Mutational analysis of a minibinder against carbon monoxide dehydrogenase subunit G

The target was carbon monoxide dehydrogenase subunit G from Actinomycetes.

Target sequence: MAEFDFEQTVQVNGTPDEVWSLITDVPRLVGWISVLHDATTVEELAHYRAVMQDKVGMFKLKADLDIRVTEKTEGQRIVVHAEGEDRQVGSRIVIDATVTMSPGESATGVTVAGRYGISGSAATLGSSTIRRKGDKIVQEFFTNLGKDAA

Starting minibinder sequence: DMLAYGLAVWFEAQRQFDAQLRAEGVPLTDDALDEVDYQAGNVVDVVREQVAANGGRRPPMRRRDVRRLVSRIVPRFGPELLRRVRAAAAAQ

Backbone model:
Amino acid sequence: MAEFDFEQTVQVNGTPDEVWSLITDVPRLVGWISVLHDATTVEELAHYRAVMQDKVGMFKLKADLDIRVTEKTEGQRIVVHAEGEDRQVGSRIVIDATVTMSPGESATGVTVAGRYGISGSAATLGSSTIRRKGDKIVQEFFTNLGKDAA
Amino acid sequence: DMLAYGLAVWFEAQRQFDAQLRAEGVPLTDDALDEVDYQAGNVVDVVREQVAANGGRRPPMRRRDVRRLVSRIVPRFGPELLRRVRAAAAAQ
Repeated sequence: MAEFDFEQTVQVNGTPDEVWSLITDVPRLVGWISVLHDATTVEELAHYRAVMQDKVGMFKLKADLDIRVTEKTEGQRIVVHAEGEDRQVGSRIVIDATVTMSPGESATGVTVAGRYGISGSAATLGSSTIRRKGDKIVQEFFTNLGKDAA
Repeated sequence: DMLAYGLAVWFEAQRQFDAQLRAEGVPLTDDALDEVDYQAGNVVDVVREQVAANGGRRPPMRRRDVRRLVSRIVPRFGPELLRRVRAAAAAQ
């Protein structure tokens, strides 16, 4: 198993209510991540699905992600657990993230802290390859979070 | 059964692409290494296709034999590797 942490704070323009609506609009957030597709809501603020497709080293991964909100405190924080498996490649992906709001005078600070892990066949590519791939995906998310704040 | 062989090919392809970038004076940045990793995956895809076309028989796993096999395939992807790495560097 290869596991990696991430944490970044982005200033997001908008009122706390506007920012809360943004960070809980899971299909919109999924749309910021180019390797994720077909976001669907199973139960609002509780359960979502998406499809991850990406080439990681020698593997073409396709995994159905199950995305669950495991904790939420309105206007303050939301905790997400996502997991999926590619049965053809024999790999499993697990993602845990906490999103926290810090209201400011003219913008809201949004901190996203989390961890992702990959196990099975794709983990054999080594931690350097997996980390670089994950860093790009995480950076894409934070870049889009900073842009799409209104 | 194909996993170990695929990894040997992938790592050897990385080594040969790294050498190509060094010979061209291209720094091995994280972006460059990402492109190497991607193109090495394409080399593995070619090997998988050749194995399938040969009734599932894989070539010998000796380091010398893997190196020789990869050296015949890497030139197919070398120009695209350089183009992508240079494009990524120009965007920064």

All structures were computed, and every effect on binding is a prediction drawn from them, not a measurement.

Step 1 made the mutation L3→I in binder helix 1, and the variant scored about level with the starting design. Isoleucine lay against target F59, a strand residue, as leucine had. Binder L7 also reached target F59 and binder F11 met target L125, without net benefit. Either aliphatic isomer apparently suited the aromatic ring, and the starting design remained the parent sequence.

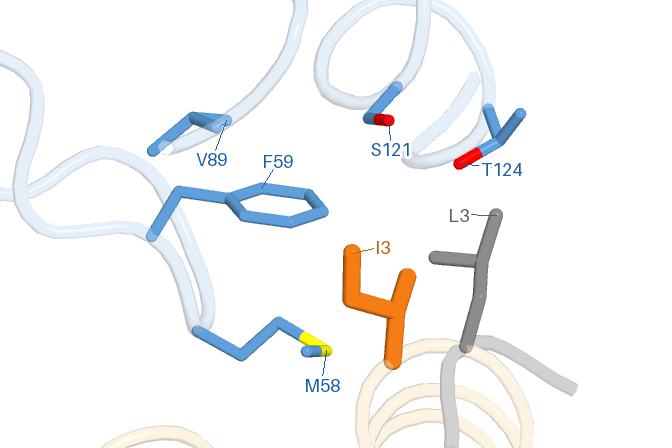
L3→I near target M58, F59, V89, S121 and T124, with the old side chain in gray, the new one in orange and target residues in blue. In every panel, a dashed line is a polar contact in that particular model; the text counts only contacts that most of the models share.

In step 2, D30→V in binder helix 2 scored far below the parent sequence. The aspartate had rested against R132 in a target helix, whereas the valine variant could not be placed on the target with confidence. Removing a negative charge beside an arginine was a plausible cause, and the mutation was discarded.

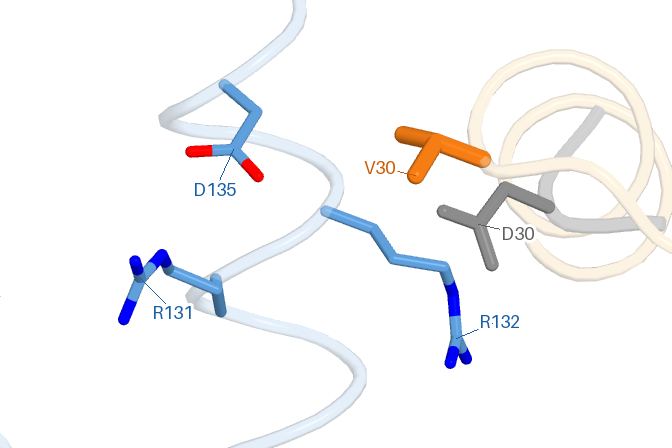
D30→V beside target R131, R132 and D135.

Step 3 tested D30→F, and the modelled interaction became much weaker. An aromatic ring can in principle stack on an arginine such as target R132, but no reliable binding arrangement emerged. A large hydrophobic residue seemed no better a substitute for aspartate than a small one, so D30 stayed.

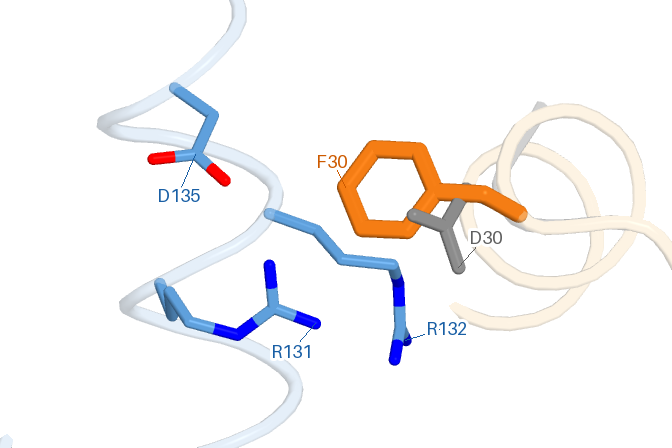
D30→F laid onto the parent's pose, with target R131, R132 and D135.

With L33→P in step 4, the design was expected to be a much weaker binder. L33 had packed against target R132 from helix 2, and the proline variant had no well-defined position on the target. Proline lacks the backbone amide hydrogen that a helix uses for hydrogen bonding, so it may have distorted helix 2 as well as removing the leucine contact. It was not kept.

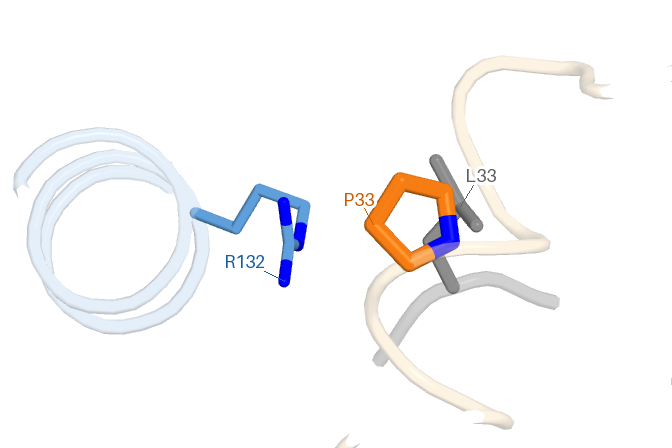
L33→P next to target R132.

Step 5 combined W10→Y/S71→T and scored above the parent sequence. In helix 1, W10 had contacted target loop residues G57 and M58 and helical residues L125 and T129. Tyrosine kept these contacts except that with T129, and binder F11 gained packing against target L125. Position 71, in helix 3, made no consistent target contact as serine or threonine. A smaller ring may have fitted better between the target's loop and helix, although neither mutation was tested alone. Both entered the parent sequence.

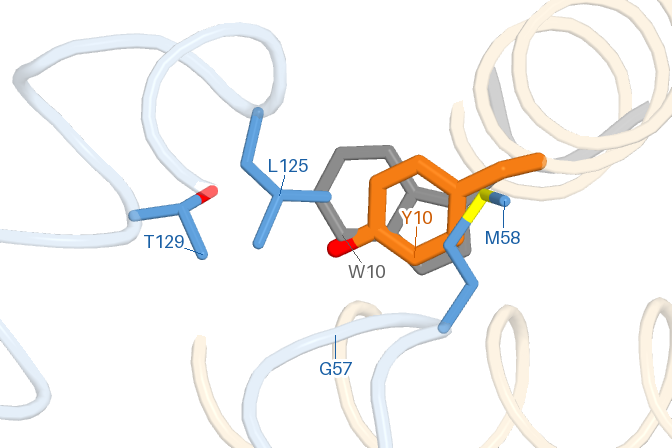
W10→Y among target G57, M58, L125 and T129.

In step 6, L7→V/F11→Q in helix 1 weakened the modelled interaction. Valine retained the contacts of L7 with target M58 and T124, but glutamine only grazed target T124, where F11 had packed against L125. Also lost were the hydrogen bond from binder N42 to target K55 and the salt bridge from binder D45 to target K60. Poorer cover of a hydrophobic patch may have contributed, though the two mutations could not be separated. Neither was retained.

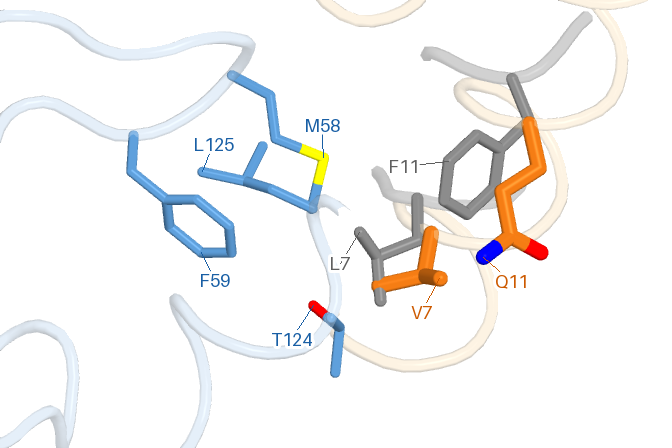
L7→V/F11→Q with target M58, F59, T124 and L125.

D30→Y, in step 7, scored far below the parent sequence. In that parent, D30 formed a salt bridge with target R131 in addition to lying against R132. The tyrosine variant gave no trustworthy complex, suggesting that a neutral hydroxyl on a bulky ring could not stand in for the carboxylate. The parent was unchanged.

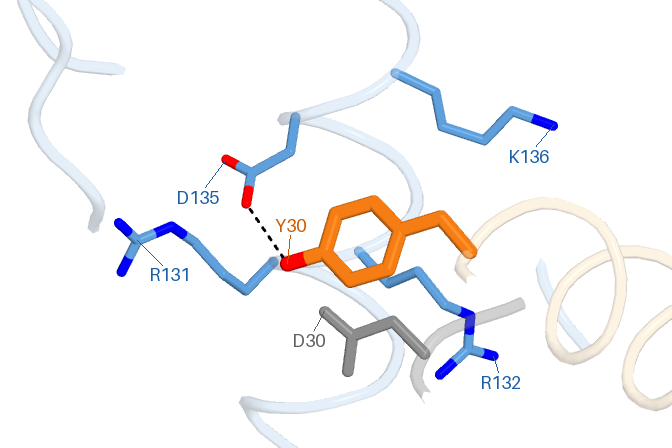
D30→Y near target R131, R132, D135 and K136.

Step 8 introduced D37→G/G41→I into helix 2, and the result was expected to be a far weaker binder. D37 had made a hydrogen bond to target T129 and a salt bridge with R132, while G41 had only brushed target K55, G57 and M58. The variant's placement was too uncertain to assign contacts. Glycine at 37 may have loosened the helix, or isoleucine at 41 may have crowded the target loop. The pair was rejected.

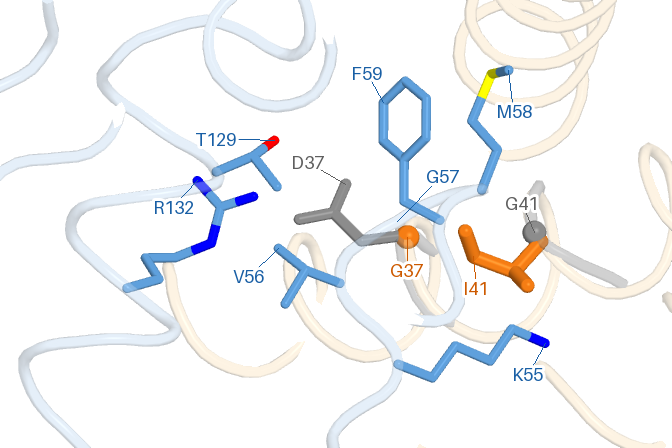
D37→G/G41→I laid onto the parent's pose, with target K55 through F59, T129 and R132.

The mutation in step 9 was D30→Q, which made the modelled interaction much weaker. The aspartate's contacts with target R131 and R132 gave way to an unreliable pose. Glutamine is polar but longer and uncharged, so polarity alone appeared insufficient at this position. D30 was again retained.

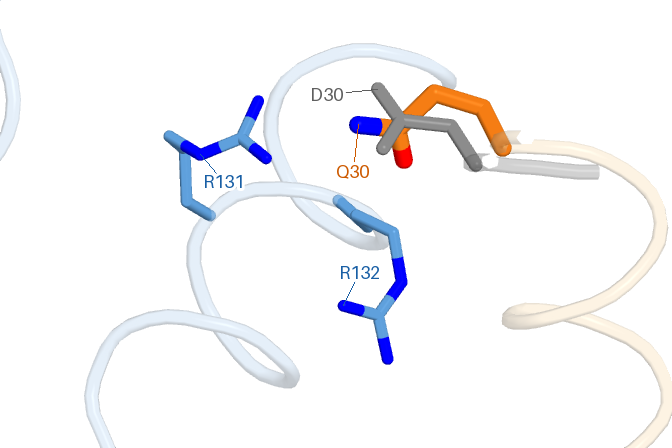
D30→Q laid onto the parent's pose, beside target R131 and R132.

Step 10, Q14→A in helix 1, scored far below the parent sequence. Q14 had made only slight contact with target T129, yet the alanine variant could not be positioned with confidence. That contact did not explain so large an effect. The mutation was dropped.

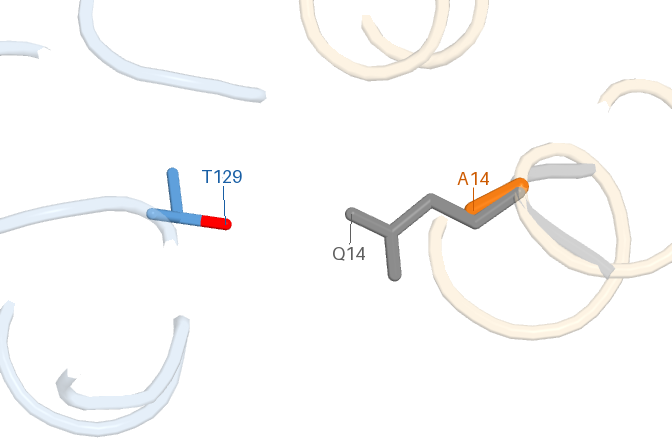
Q14→A laid onto the parent's pose, next to target T129.

In step 11, D34→M in helix 2 made the modelled interaction stronger. D34 had packed against target R132 and K136 and formed salt bridges with both. Methionine gave up the salt bridges but kept the packing and extended it to target K133. Arginine and lysine carry long aliphatic stems, and a flexible nonpolar side chain may have suited those stems better than a short charged one. The gain came although binder L3 lost contact with target S121 and binder D30 now lay near the like charge of target D135. M34 joined the parent sequence.

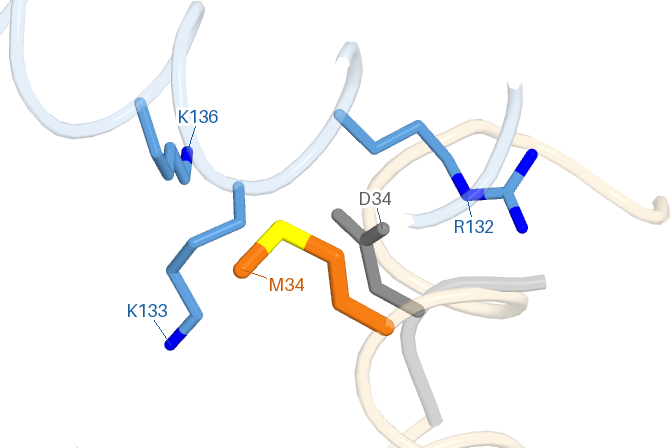
D34→M with target R132, K133 and K136.

Step 12 applied D30→Y to this new parent, and the variant was expected to be a much weaker binder. Tyrosine removed the possible repulsion from target D135, but also the charge that paired with R131, and no dependable complex was obtained. The aspartate's interactions with target R131 and R132 seemed to outweigh any cost of the nearby acid. The mutation was not adopted.

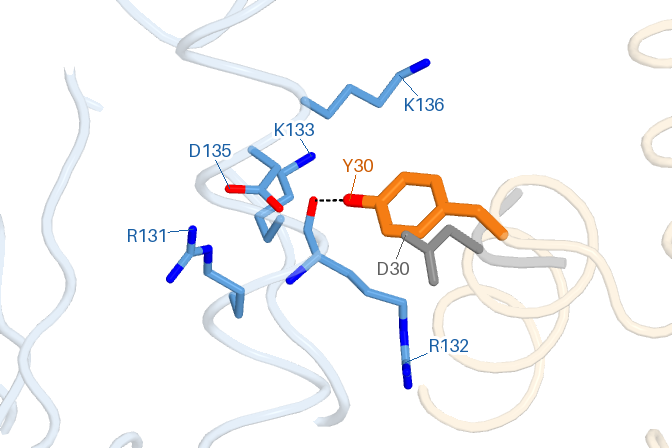
D30→Y among target R131, R132, K133, D135 and K136.

D37→S in step 13 left the modelled interaction essentially unchanged. In the model of the current parent, D37 hydrogen-bonded to the backbone of target G57, while serine made only glancing contact with target G57 and T129. The partners of D37 had thus shifted since step 8, and its charge appeared dispensable here. This hinted that the loss in that step owed more to glycine or to the added isoleucine than to the missing carboxylate. The parent sequence kept D37.

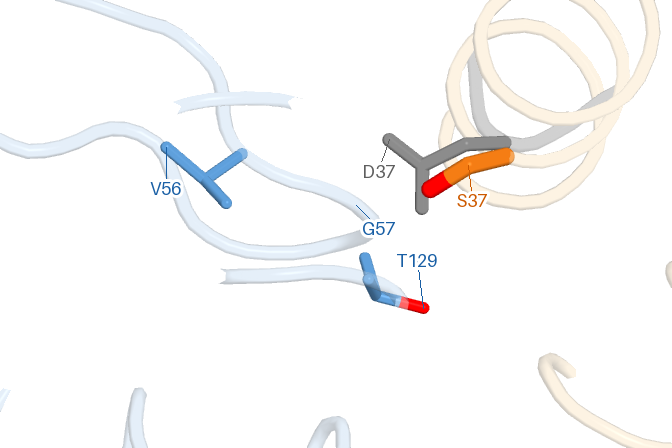
D37→S near target V56, G57 and T129.

Step 14 made Y10→F, giving a design expected to be a stronger binder. Phenylalanine preserved the packing against target G57, M58 and L125 and regained the contact with T129 that tryptophan had made. Since only a hydroxyl was removed, the largely nonpolar site probably favored a ring with no polar group to bury. F10 was carried forward.

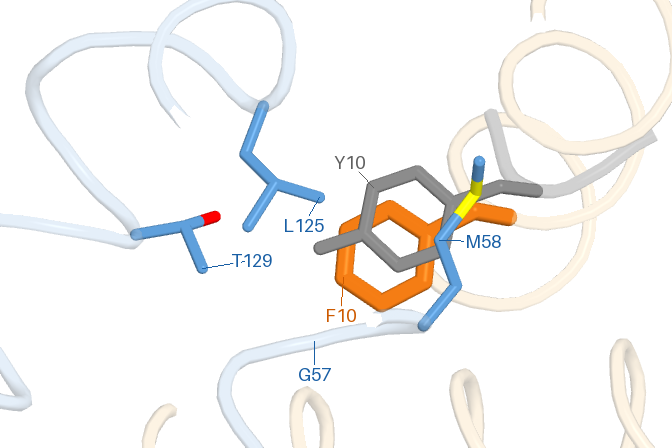
Y10→F among target G57, M58, L125 and T129.

In step 15, L33→A scored below the parent sequence. Alanine still touched target R132, but its methyl group presumably covered less of the arginine than leucine had. Because alanine is well suited to helices, the result pointed to a role for the leucine side chain itself, with backbone disruption a likely additional cost of the earlier proline. L33 was kept.

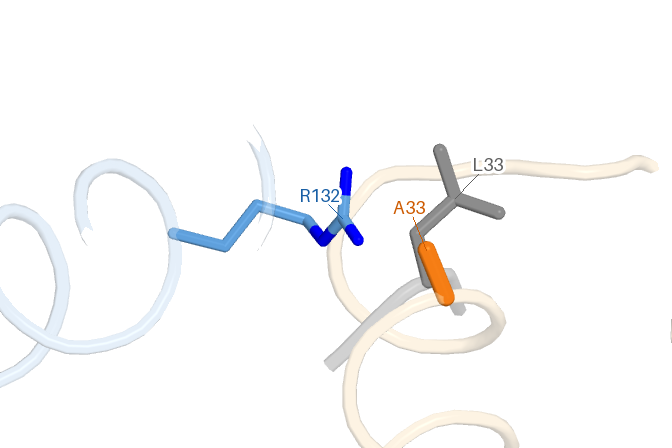
L33→A next to target R132.

With F11→V/Q14→H in step 16, the modelled interaction became far weaker. In the parent, F11 packed against target L125 and Q14 now formed a hydrogen bond with target T129. The variant had no convincing bound pose. Valine is shorter than phenylalanine and less favorable in a helix, and histidine differs from glutamine in hydrogen-bond geometry, so either could have been responsible. Both were discarded.

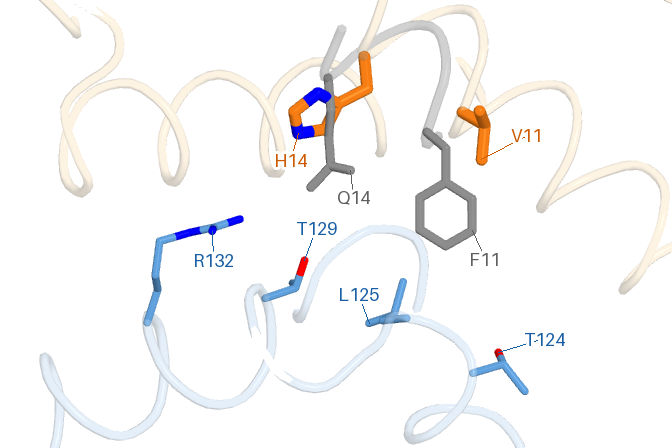
F11→V/Q14→H with target T124, L125, T129 and R132.

Step 17 paired L3→Y/R48→I and scored below the parent sequence. Tyrosine kept the contact with target F59, added packing against M58 and hydrogen-bonded to the backbone of target Q88. In helix 2, however, the hydrogen bond from R48 to the backbone of target M58 was replaced by a faint isoleucine contact. Binder L7 and F10 also lost their packing against M58, and binder D31 lost its salt bridge with target K136. A looser fit around M58 may have outweighed the new contacts, although the effect could not be assigned to either mutation. Neither was kept.

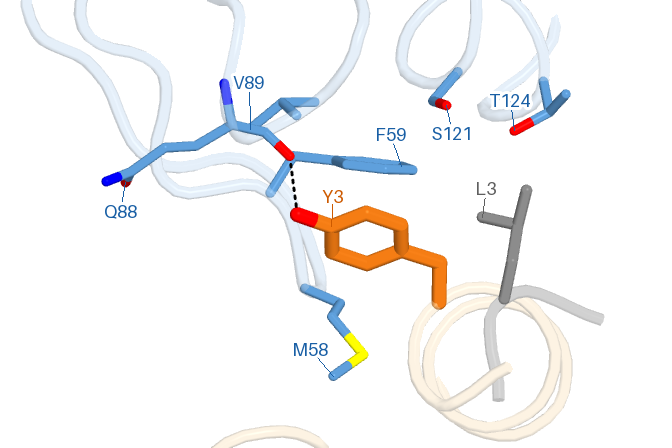
L3→Y near target M58, F59, Q88, V89, S121 and T124.

The best design overall was that of step 14. It differed from the start by W10→F/D34→M/S71→T, scored far above it and had a confidently predicted interface.

Final minibinder sequence: DMLAYGLAVFFEAQRQFDAQLRAEGVPLTDDALMEVDYQAGNVVDVVREQVAANGGRRPPMRRRDVRRLVTRIVPRFGPELLRRVRAAAAAQ

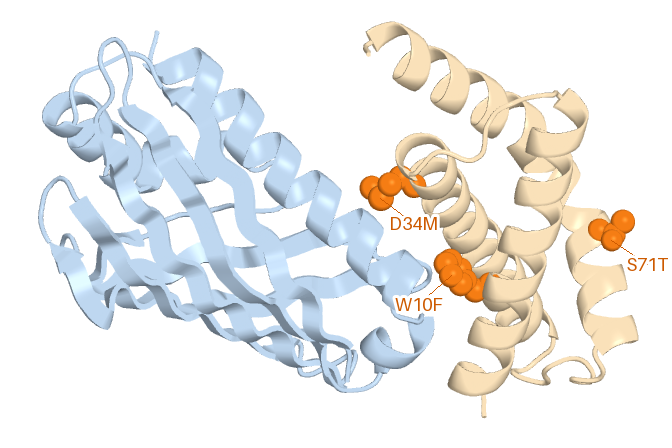
The whole final complex, with the target in pale blue, the binder in pale orange and side chains that differ from the start as orange spheres.

Taken together, the predictions favored a binder that met two different surfaces of the target. The first was the largely nonpolar patch around target G57, M58, F59, T124 and L125, covered by binder L3, L7, F10 and F11 in helix 1. Position 10 did best with phenylalanine among the aromatic residues tried, and position 3 accepted leucine or isoleucine. Binder Q14, hydrogen-bonded to target T129, could not be reduced to alanine. The case for keeping large hydrophobic residues at 7 and 11 rested on paired mutations only.

The second surface was the basic helical stretch of target R131, R132, K133 and K136, met by binder helix 2. Here the predictions favored aspartate at 30 to pair with R131, leucine at 33 to cover R132, and methionine over aspartate at 34, so a basic neighbor did not always call for an acid. In the final model, binder D31 also paired with target K136 and the more tolerant D37 with R132. Further along the helix, binder N42 and D45 engaged target K55, D45 also reached K60, and binder V44 and R48 contacted target M58, although none of these four positions was mutated alone.

The predictions disfavored every replacement tried for binder D30, as well as proline or alanine at 33 and alanine at 14. With less certainty, because the mutations came in pairs, they also argued against glycine at 37, a bulky residue at 41 and loss of the backbone hydrogen bond made by R48.